The binder covers a largely nonpolar helical surface on its target, a DUF218 domain-containing protein from Microbacterium, with arginines lining the edges of the patch. It is a 70-residue minibinder that lays two helices across this surface. All structures and binding outcomes here are computed, and none has been measured experimentally.

Target sequence: MRPLGWMPWLAAAGAAVLAFGEVQAWRTSRRAYPASPTIGPTDGRDVVLVLGFRSREDGRLNALQAWRTRIAVRSAPPAPGALFVFSGGTVRGSEPEAVVMARHATLRLGVEPDAVAIEAAAESTRENLSFSLPWLREARTIRIASNTAHAHRARGYLRELDPRLWERLRRTRDFRPLELGPLRLALTFYDAVAARSAGRAAAMAAANRPVEGARARTGADDGAFAGGQRSGATDA

Starting binder, the initial parent sequence: MLEKFIEFFIEFMRLLFEMFKIYLRDNNSGGSNGSLVKEMGDVLEEMFELHEKFLQALDEEFEEEEEEEE

Predicted starting complex, target first:
């Protein structure tokens, strides 16, 4: 039995798509960092800011929360040890995202309880950064742990918020070759929808200061309020 | 091994198609349905769980092969 003439081309196309996805993720993981990073206070901690993701409806750990936490732990410097700042508010039930993720880090990933800080009020990526400023200002270095595209957006937000803190950024291990395999495509769809939600929130904020004609299209008071408001849509 | 890969592939493609449908609904809605981020997050969680189960199955197979080389 000999193969059909098109089967090698299908295999090559699939490999090219996966390779393209890997290269794009690698590029994204390296972007928005200072060319000459600085160091903060000498006696400061190396801070890893872990961005929250919504918990399951029953309050249990979400797989994305677990993965972001693993990224945070593997990105931390080995000694003298990092301070993990988990940031994210209450989605449902009685527990903030930050608490759920921090519990996973301490119970399953070997993080010492005194290496954990909780920021439990943030409902957006911008709030993750602004409400974590007390820890970021005192940080010797700053790492932002999340999936690649989300962490990239957060680095941009940090630069807008405080360029001197942005200059303390260090790379994380949010990209490992082939780690996601075909999951790369799944994240592309998620990140596209999440980015649109974040864009609507930014447009709403801009409209509250000066009036923008294009924003007034029909449906402006849409589901971004439900999806990006608080409860589990911190990526927006 | 081959059977586990086929099972993973079939379920993965099903879930990926679900994500594509949600993406199209979000694209067609003009951003009026914020619940689509939550729906997308649910499917993404299932894909991560499926992927982790598959990696665990591969690790178990490699451990068995190492033991048998002796």
């Amino acid at each position: 039995m000999r193969p059909l003439g098109w089967m090698p081309w299908l295999a090559a196309a699939g490999a090219a798509v996966l390779a393209f996805g890997e290269v794009q993720a690698w590029r994204t993981s390296r972007r928005a960092y200072p060319a000459s990073p600085t160091i903060g206070p000498t006696d400061g901690r190396d801070v890893v800011l872990v961005l929250g993701f919504r918990s399951r409806e029953d309050g249990r750990l979400n797989a994305l929360q677990a993965w972001r936490t693993r990224i945070a732990v593997r990105s931390a410097p080995p000694a003298p040890g990092a301070l993990f700042v988990f940031s994210g508010g209450t989605v449902r039930g009685s527990e903030p995202e930050a608490v759920v993720m921090a519990r996973h880090a301490t119970l399953r990933l070997g993080v010492e309880p005194d290496a954990v800080a909780i920021e439990a009020a943030a409902e957006s990526t911008r709030e993750n950064l602004s409400f974590s400023l007390p820890w970021l200002r005192e940080a010797r270095t700053i790492r932002i742990a999340s999936n690649t595209a989300h962490a990239h957006r957060a680095r941009g937000y940090l630069r807008e918020l405080d360029p001197r803190l942005w200059e303390r950024l260090r790379r994380t291990r949010d990209f490992r070759p082939l780690e996601l395999g075909p999951l790369r495509l799944a994240l592309t769809f998620y990140d596209a929808v999440a980015a649109r939600s974040a864009g609507r929130a930014a447009a709403m904020a801009a409209a509250n200061r000066p009036v923008e004609g294009a924003r007034a299209r029909t449906g402006a008071d849409d589901g971004a309020f439900a999806g990006g408001q608080r409860s589990g849509a911190t990526d927006a | 091994m081959l059977e586990k890969f086929i099972e993973f592939f079939i379920e993965f493609m099903r879930l990926l198609f679900e994500m594509f449908k949600i993406y199209l609904r979000d694209n067609n809605s003009g951003g009026s349905n914020g619940s689509l981020v939550k729906e997308m997050g649910d499917v993404l969680e299932e894909m991560f769980e499926l992927h982790e189960k598959f990696l665990q199955a591969l690790d178990e197979e490699f451990e068995e092969e190492e033991e048998e080389e002796e």

Problem: What does L16R, in the binder's first helix, do?

Solution: Predicted binding is much weaker, and the parent sequence stays. Leucine rests against target L185, A186 and F189, whereas the mutant cannot be placed reliably. Burying a charge among these nonpolar residues is probably too costly.

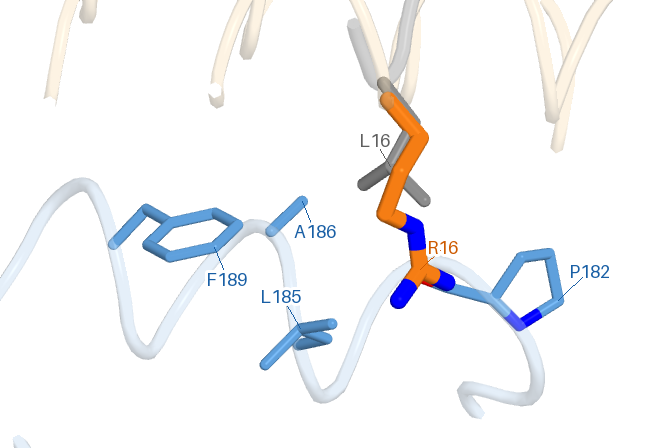
L16R beside target P182, L185, A186 and F189, with the old side chain gray, the new one orange and the target's residues blue. The close-ups each come from a single predicted structure, whose polar contacts are dashed; the text goes by what most predictions agree on, which may be fewer bonds.

Problem: How does L16D fare together with L36F in the second helix?

Solution: The pair is disfavored by the calculation and dropped. No dependable binding arrangement emerges. Aspartate again brings charge to the nonpolar patch under L16, a plausible cause, though enlarging L36, which only grazes target V193, may contribute.

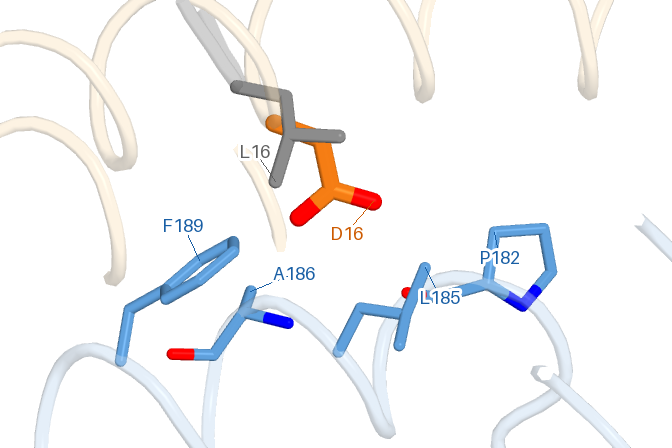
L16D with target P182, L185, A186 and F189.

Problem: What follows from M19L in the first helix and E49K in the second?

Solution: Predicted binding is reduced, so neither is kept. M19 lies against target A186, F189 and Y190, and E49 forms a salt bridge with target R56. The mutant, with a shorter, branched side chain at one site and a reversed charge at the other, has no clear position on the target. Either mutation could be responsible.

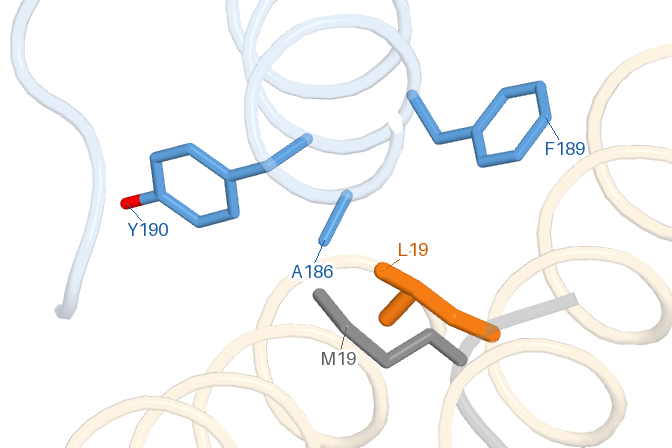
M19L with target A186, F189 and Y190.

Problem: What if E49K is paired with F12Y in the first helix?

Solution: Predicted binding is about unchanged, and the parent sequence stays. Tyrosine keeps phenylalanine's contact with target P182 but loses L183. K49 puts a like charge near target R56, and binder E45 stops packing against target N62. The salt bridge thus seems dispensable, making M19L the likelier cause of the previous result.

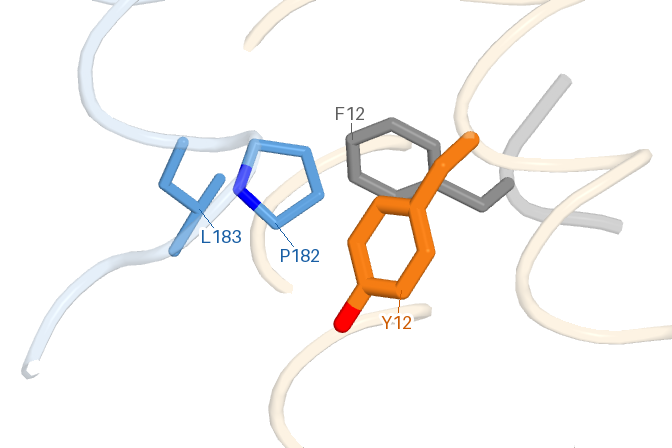
F12Y with target P182 and L183.

Problem: How do two tyrosines in the second helix, M40Y and E52Y, affect the design?

Solution: They are expected to reduce affinity sharply and are discarded. M40 nestles against target F189, Y190 and V193, while E52 has no consistent partner. The mutant's placement is uncertain, perhaps because a rigid ring cannot fit where flexible methionine does.

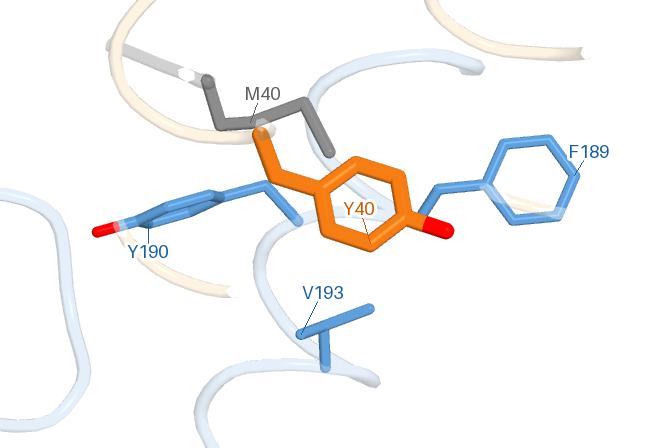
M40Y with target F189, Y190 and V193.

Problem: What happens with M19R plus G41N in the second helix?

Solution: This mutant scores far below the parent sequence, which is retained. No reliable complex is predicted. Arginine brings charge to methionine's site against target A186, F189 and Y190, and asparagine adds bulk where glycine skims target F53, R54 and Y190. Both could disturb the fit.

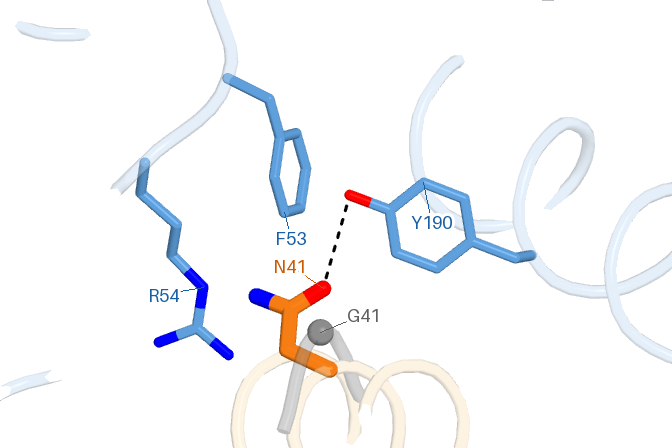
G41N with target F53, R54 and Y190.

Problem: What is the effect of L16V with H51M in the second helix?

Solution: Predicted binding is weaker, and both are dropped. Valine holds target L185 but no longer reaches A186 or F189. Methionine adds target P182 to histidine's contact with L183, and binder G41 gains a backbone hydrogen bond to target R54. The shorter reach at position 16 may outweigh these gains.

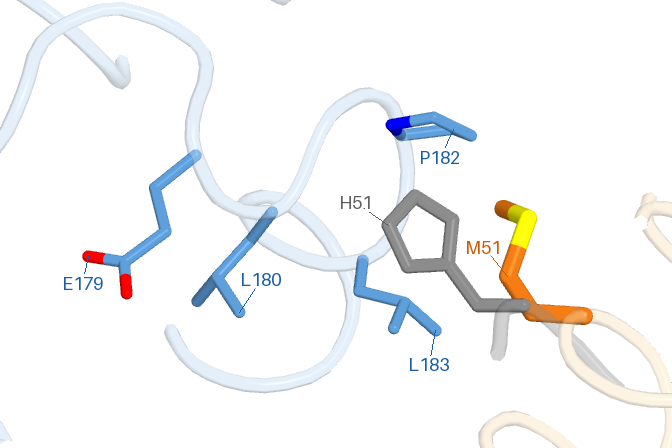
H51M with target E179, L180, P182 and L183.

Problem: How does a tyrosine in each helix, F20Y and L44Y, fare?

Solution: The calculation strongly disfavors the pair, so the parent sequence stands. F20 touches target F189, and L44 sits among target L64, A186, L187 and Y190. The mutant finds no convincing placement. Crowding at the enclosed position 44 is a reasonable guess, though the two mutations are not separated.

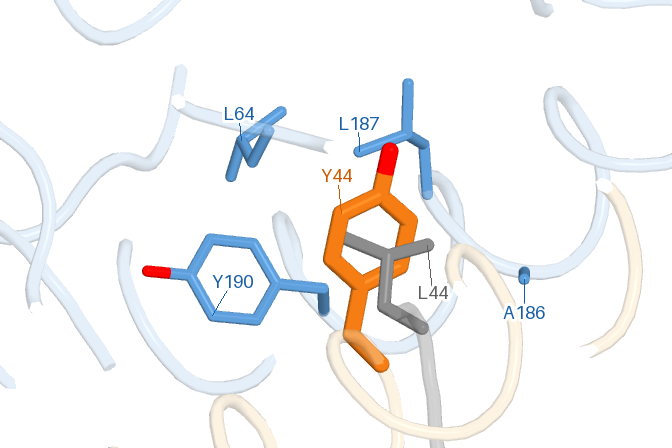
L44Y with target L64, A186, L187 and Y190.

Problem: What does V37Q, in the second helix, do?

Solution: It scores about level with the parent sequence and is not adopted. Valine's contact with target V193 gives way to packing against A194 and a hydrogen bond to S197. The longer, polar side chain apparently makes an even trade.

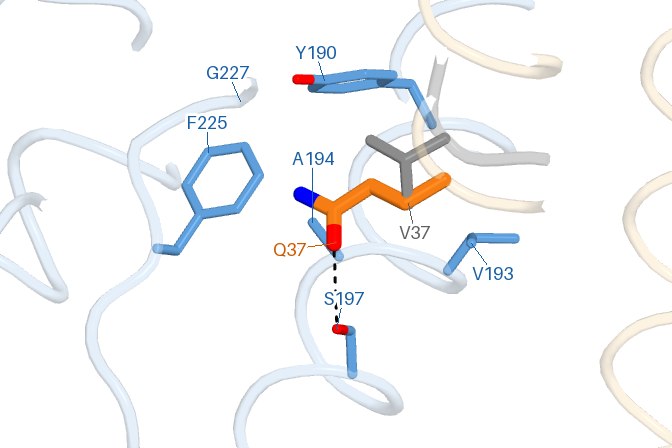
V37Q with target Y190, V193, A194 and S197.

Problem: What comes of G34D and M40A, both in the second helix?

Solution: Predicted binding is improved, and this mutant becomes the parent sequence. Position 34 has no stable target contact before or after. Alanine keeps target Y190 but gives up F189 and V193, and binder M19 loses target A186. These losses do not explain the gain. A small residue may let the helix settle more comfortably, but neither mutation can be credited alone.

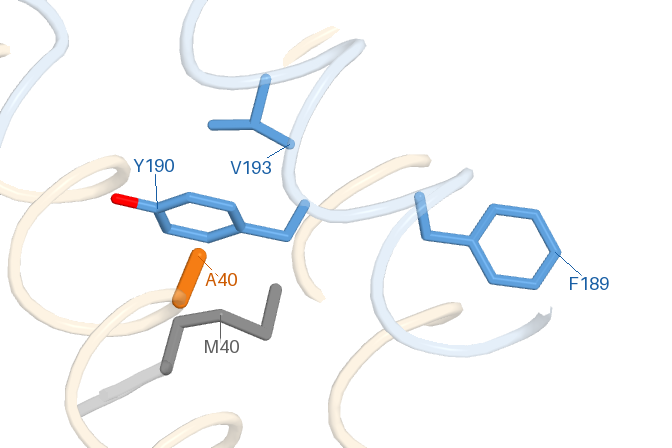
M40A with target F189, Y190 and V193.

Problem: How does this parent sequence respond to A40Y with E52Y?

Solution: Predicted binding falls steeply, and neither is kept. A40 touches target Y190, and E52 now forms a salt bridge with target R70. The mutant cannot be positioned with confidence. The same tyrosines were disfavored when E52 lacked that bridge, which suggests that bulk at position 40 is the larger difficulty.

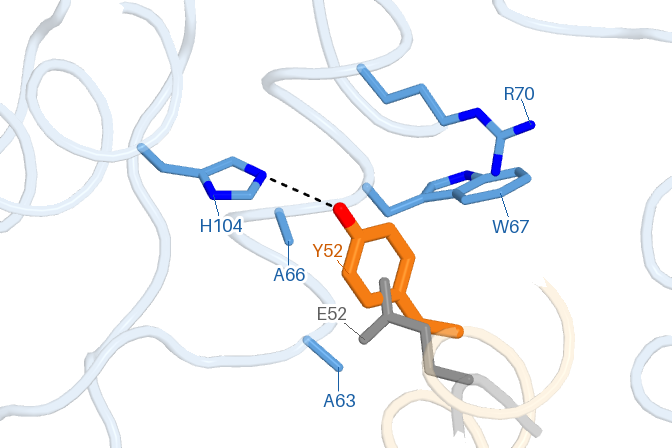
E52Y with target A63, A66, W67, R70 and H104.

Problem: What happens with N27W, in the first helix, and G41S?

Solution: The pair is expected to enhance affinity, and both enter the parent sequence. Tryptophan loses asparagine's hydrogen bond to target R196 but still lies against it, as aromatic rings often do with arginine. Where glycine only brushed target R54 and Y190, serine hydrogen-bonds to Y190. Binder V37 also gains contact with target T234. Either mutation, or both, could account for the improvement.

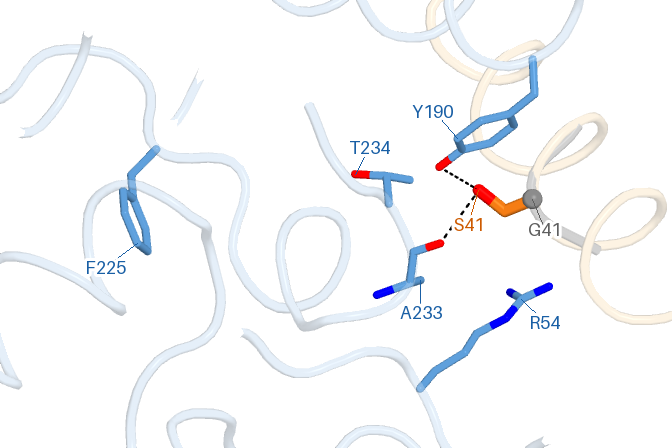
G41S with target R54, Y190, F225, A233 and T234.

Problem: What does F48L, in the second helix, do?

Solution: Predicted binding is stronger, and F48L is carried forward. Phenylalanine contacts target A63, L64, W67, L180, L183 and L187, while leucine sits against F53, L64 and L183. The binder shifts, bringing its F9 onto target L18 and P182 and its M13 onto L18. In exchange, binder Y23 leaves target V193, binder V37 leaves target T234, and binder D42 loses its salt bridge with target R54. The smaller side chain seems to allow a seating that engages more of the first helix.

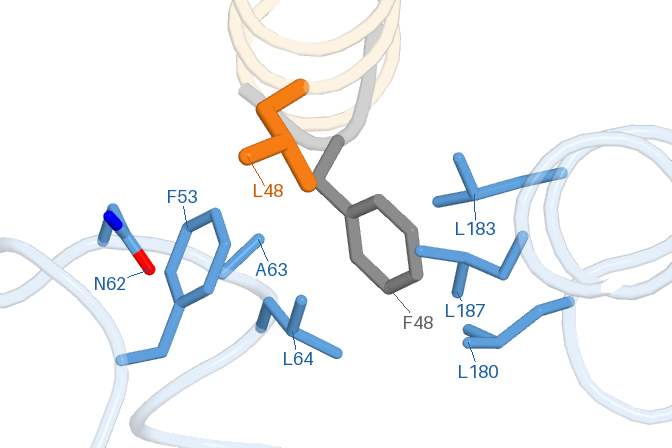
F48L with target F53, A63, L64, L180, L183 and L187.

Problem: How does F12Y behave on its own?

Solution: Predicted binding is essentially the same, so F12 stays. Either ring rests on target P182, although binder V37 loses target V193 in the mutant. The added hydroxyl appears to be tolerated without offering anything.

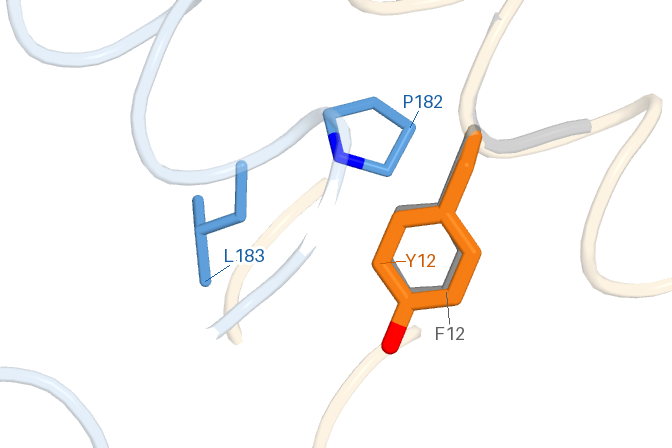
F12Y with target P182 and L183.

Problem: What if F12Y is combined with L48F?

Solution: The mutant scores below the parent sequence and is set aside. Position 12 still touches target P182. Phenylalanine at 48 trades target F53 for A63, W67 and L187, and binder D42 regains its bridge to target R54, but binder F9 and M13 lose their new contacts. Since F12Y alone made little difference, L48F is the likely cause.

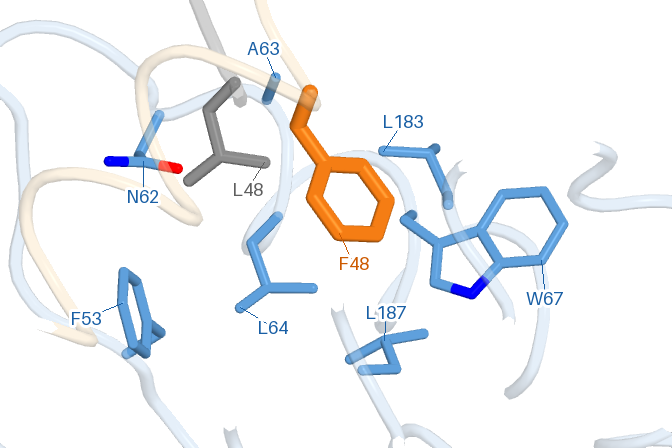
L48F with target F53, A63, L64, W67, L183 and L187.

Problem: What is the effect of K38N, in the second helix?

Solution: It is expected to reduce affinity, and K38 is retained. Neither residue contacts the target steadily here, so direct contacts offer no explanation. Elsewhere, binder F12 gains target L183 and binder D42 bridges to target R54, while F9 comes off target L18 and P182, and M13 off L18. Lysine may influence the binder's seating indirectly.

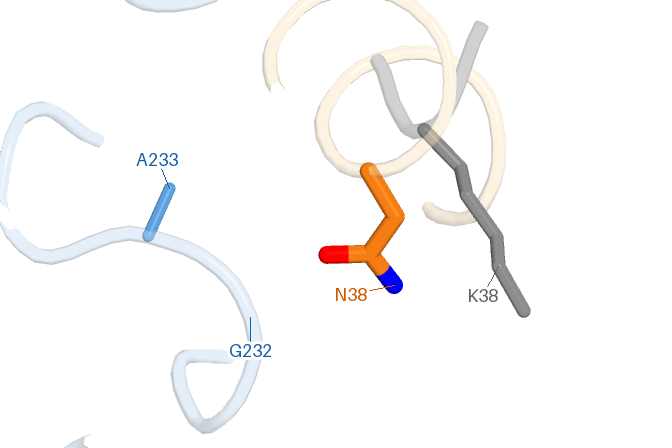
K38N with target G232 and A233.

Problem: How do the neighboring mutations M47W and L48I fare?

Solution: Predicted binding is far weaker, and both are rejected. Tryptophan adds target P182 to methionine's contacts with L183 and A186, and isoleucine keeps target F53 and L64 but exchanges L183 for N62. Binder A40, S41 and E52 gain contacts with target V193, R54 and A63, respectively. However, binder F9 and F12 both lose target P182, and F9 also loses L18. The large ring may displace the first helix, though isoleucine's branching could matter too.

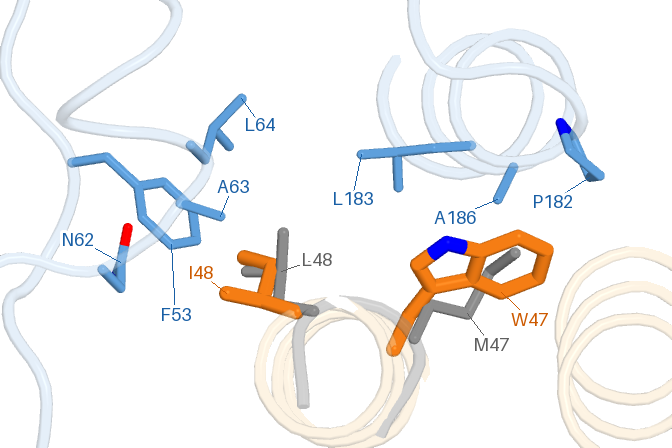
M47W and L48I with target F53, N62, L64, P182, L183 and A186.

The best design overall carries N27W, G34D, M40A, G41S and F48L. Its predicted binding is much stronger than that of the starting binder, and its interface is modelled with confidence.

Final sequence: MLEKFIEFFIEFMRLLFEMFKIYLRDWNSGGSNDSLVKEASDVLEEMLELHEKFLQALDEEFEEEEEEEE

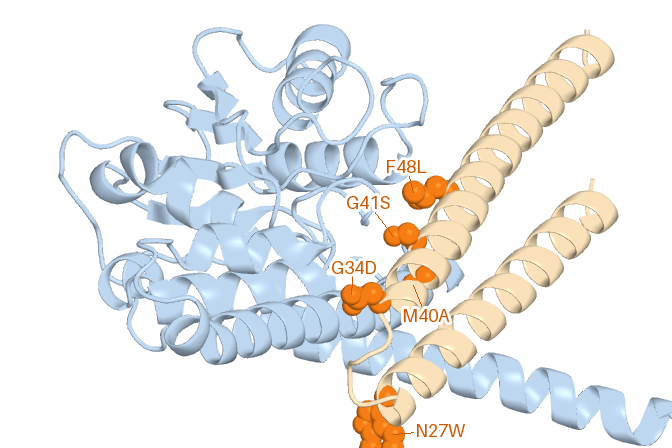
The whole final complex, with the target pale blue, the binder pale orange and the side chains that differ from the start as orange spheres.

On this target, the predictions favor nonpolar side chains sized to fit the surface from P182 to V193. In the binder's first helix, F9 and M13 reach target L18 and P182, position 12 accepts phenylalanine or tyrosine, and L16, M19, F20 and Y23 cover the region around target A186 and F189. D26 pairs with target R196 at the edge. In the second helix, the favored pattern is small residues at 40 and 41 beside target Y190, leucines at 44 and 48, methionine at 47 and lysine at 38. The support for A40 and S41 is shared with D34 and W27, their respective partner mutations.

The calculation disfavors mutants with charge at 16 or 19, shorter branched residues at those positions, or large rings at 40, 44, 47 or 48, although most of this evidence comes from paired mutations. Salt bridges from binder positions 42 and 49 appear less important than a fit that keeps both helices against the target.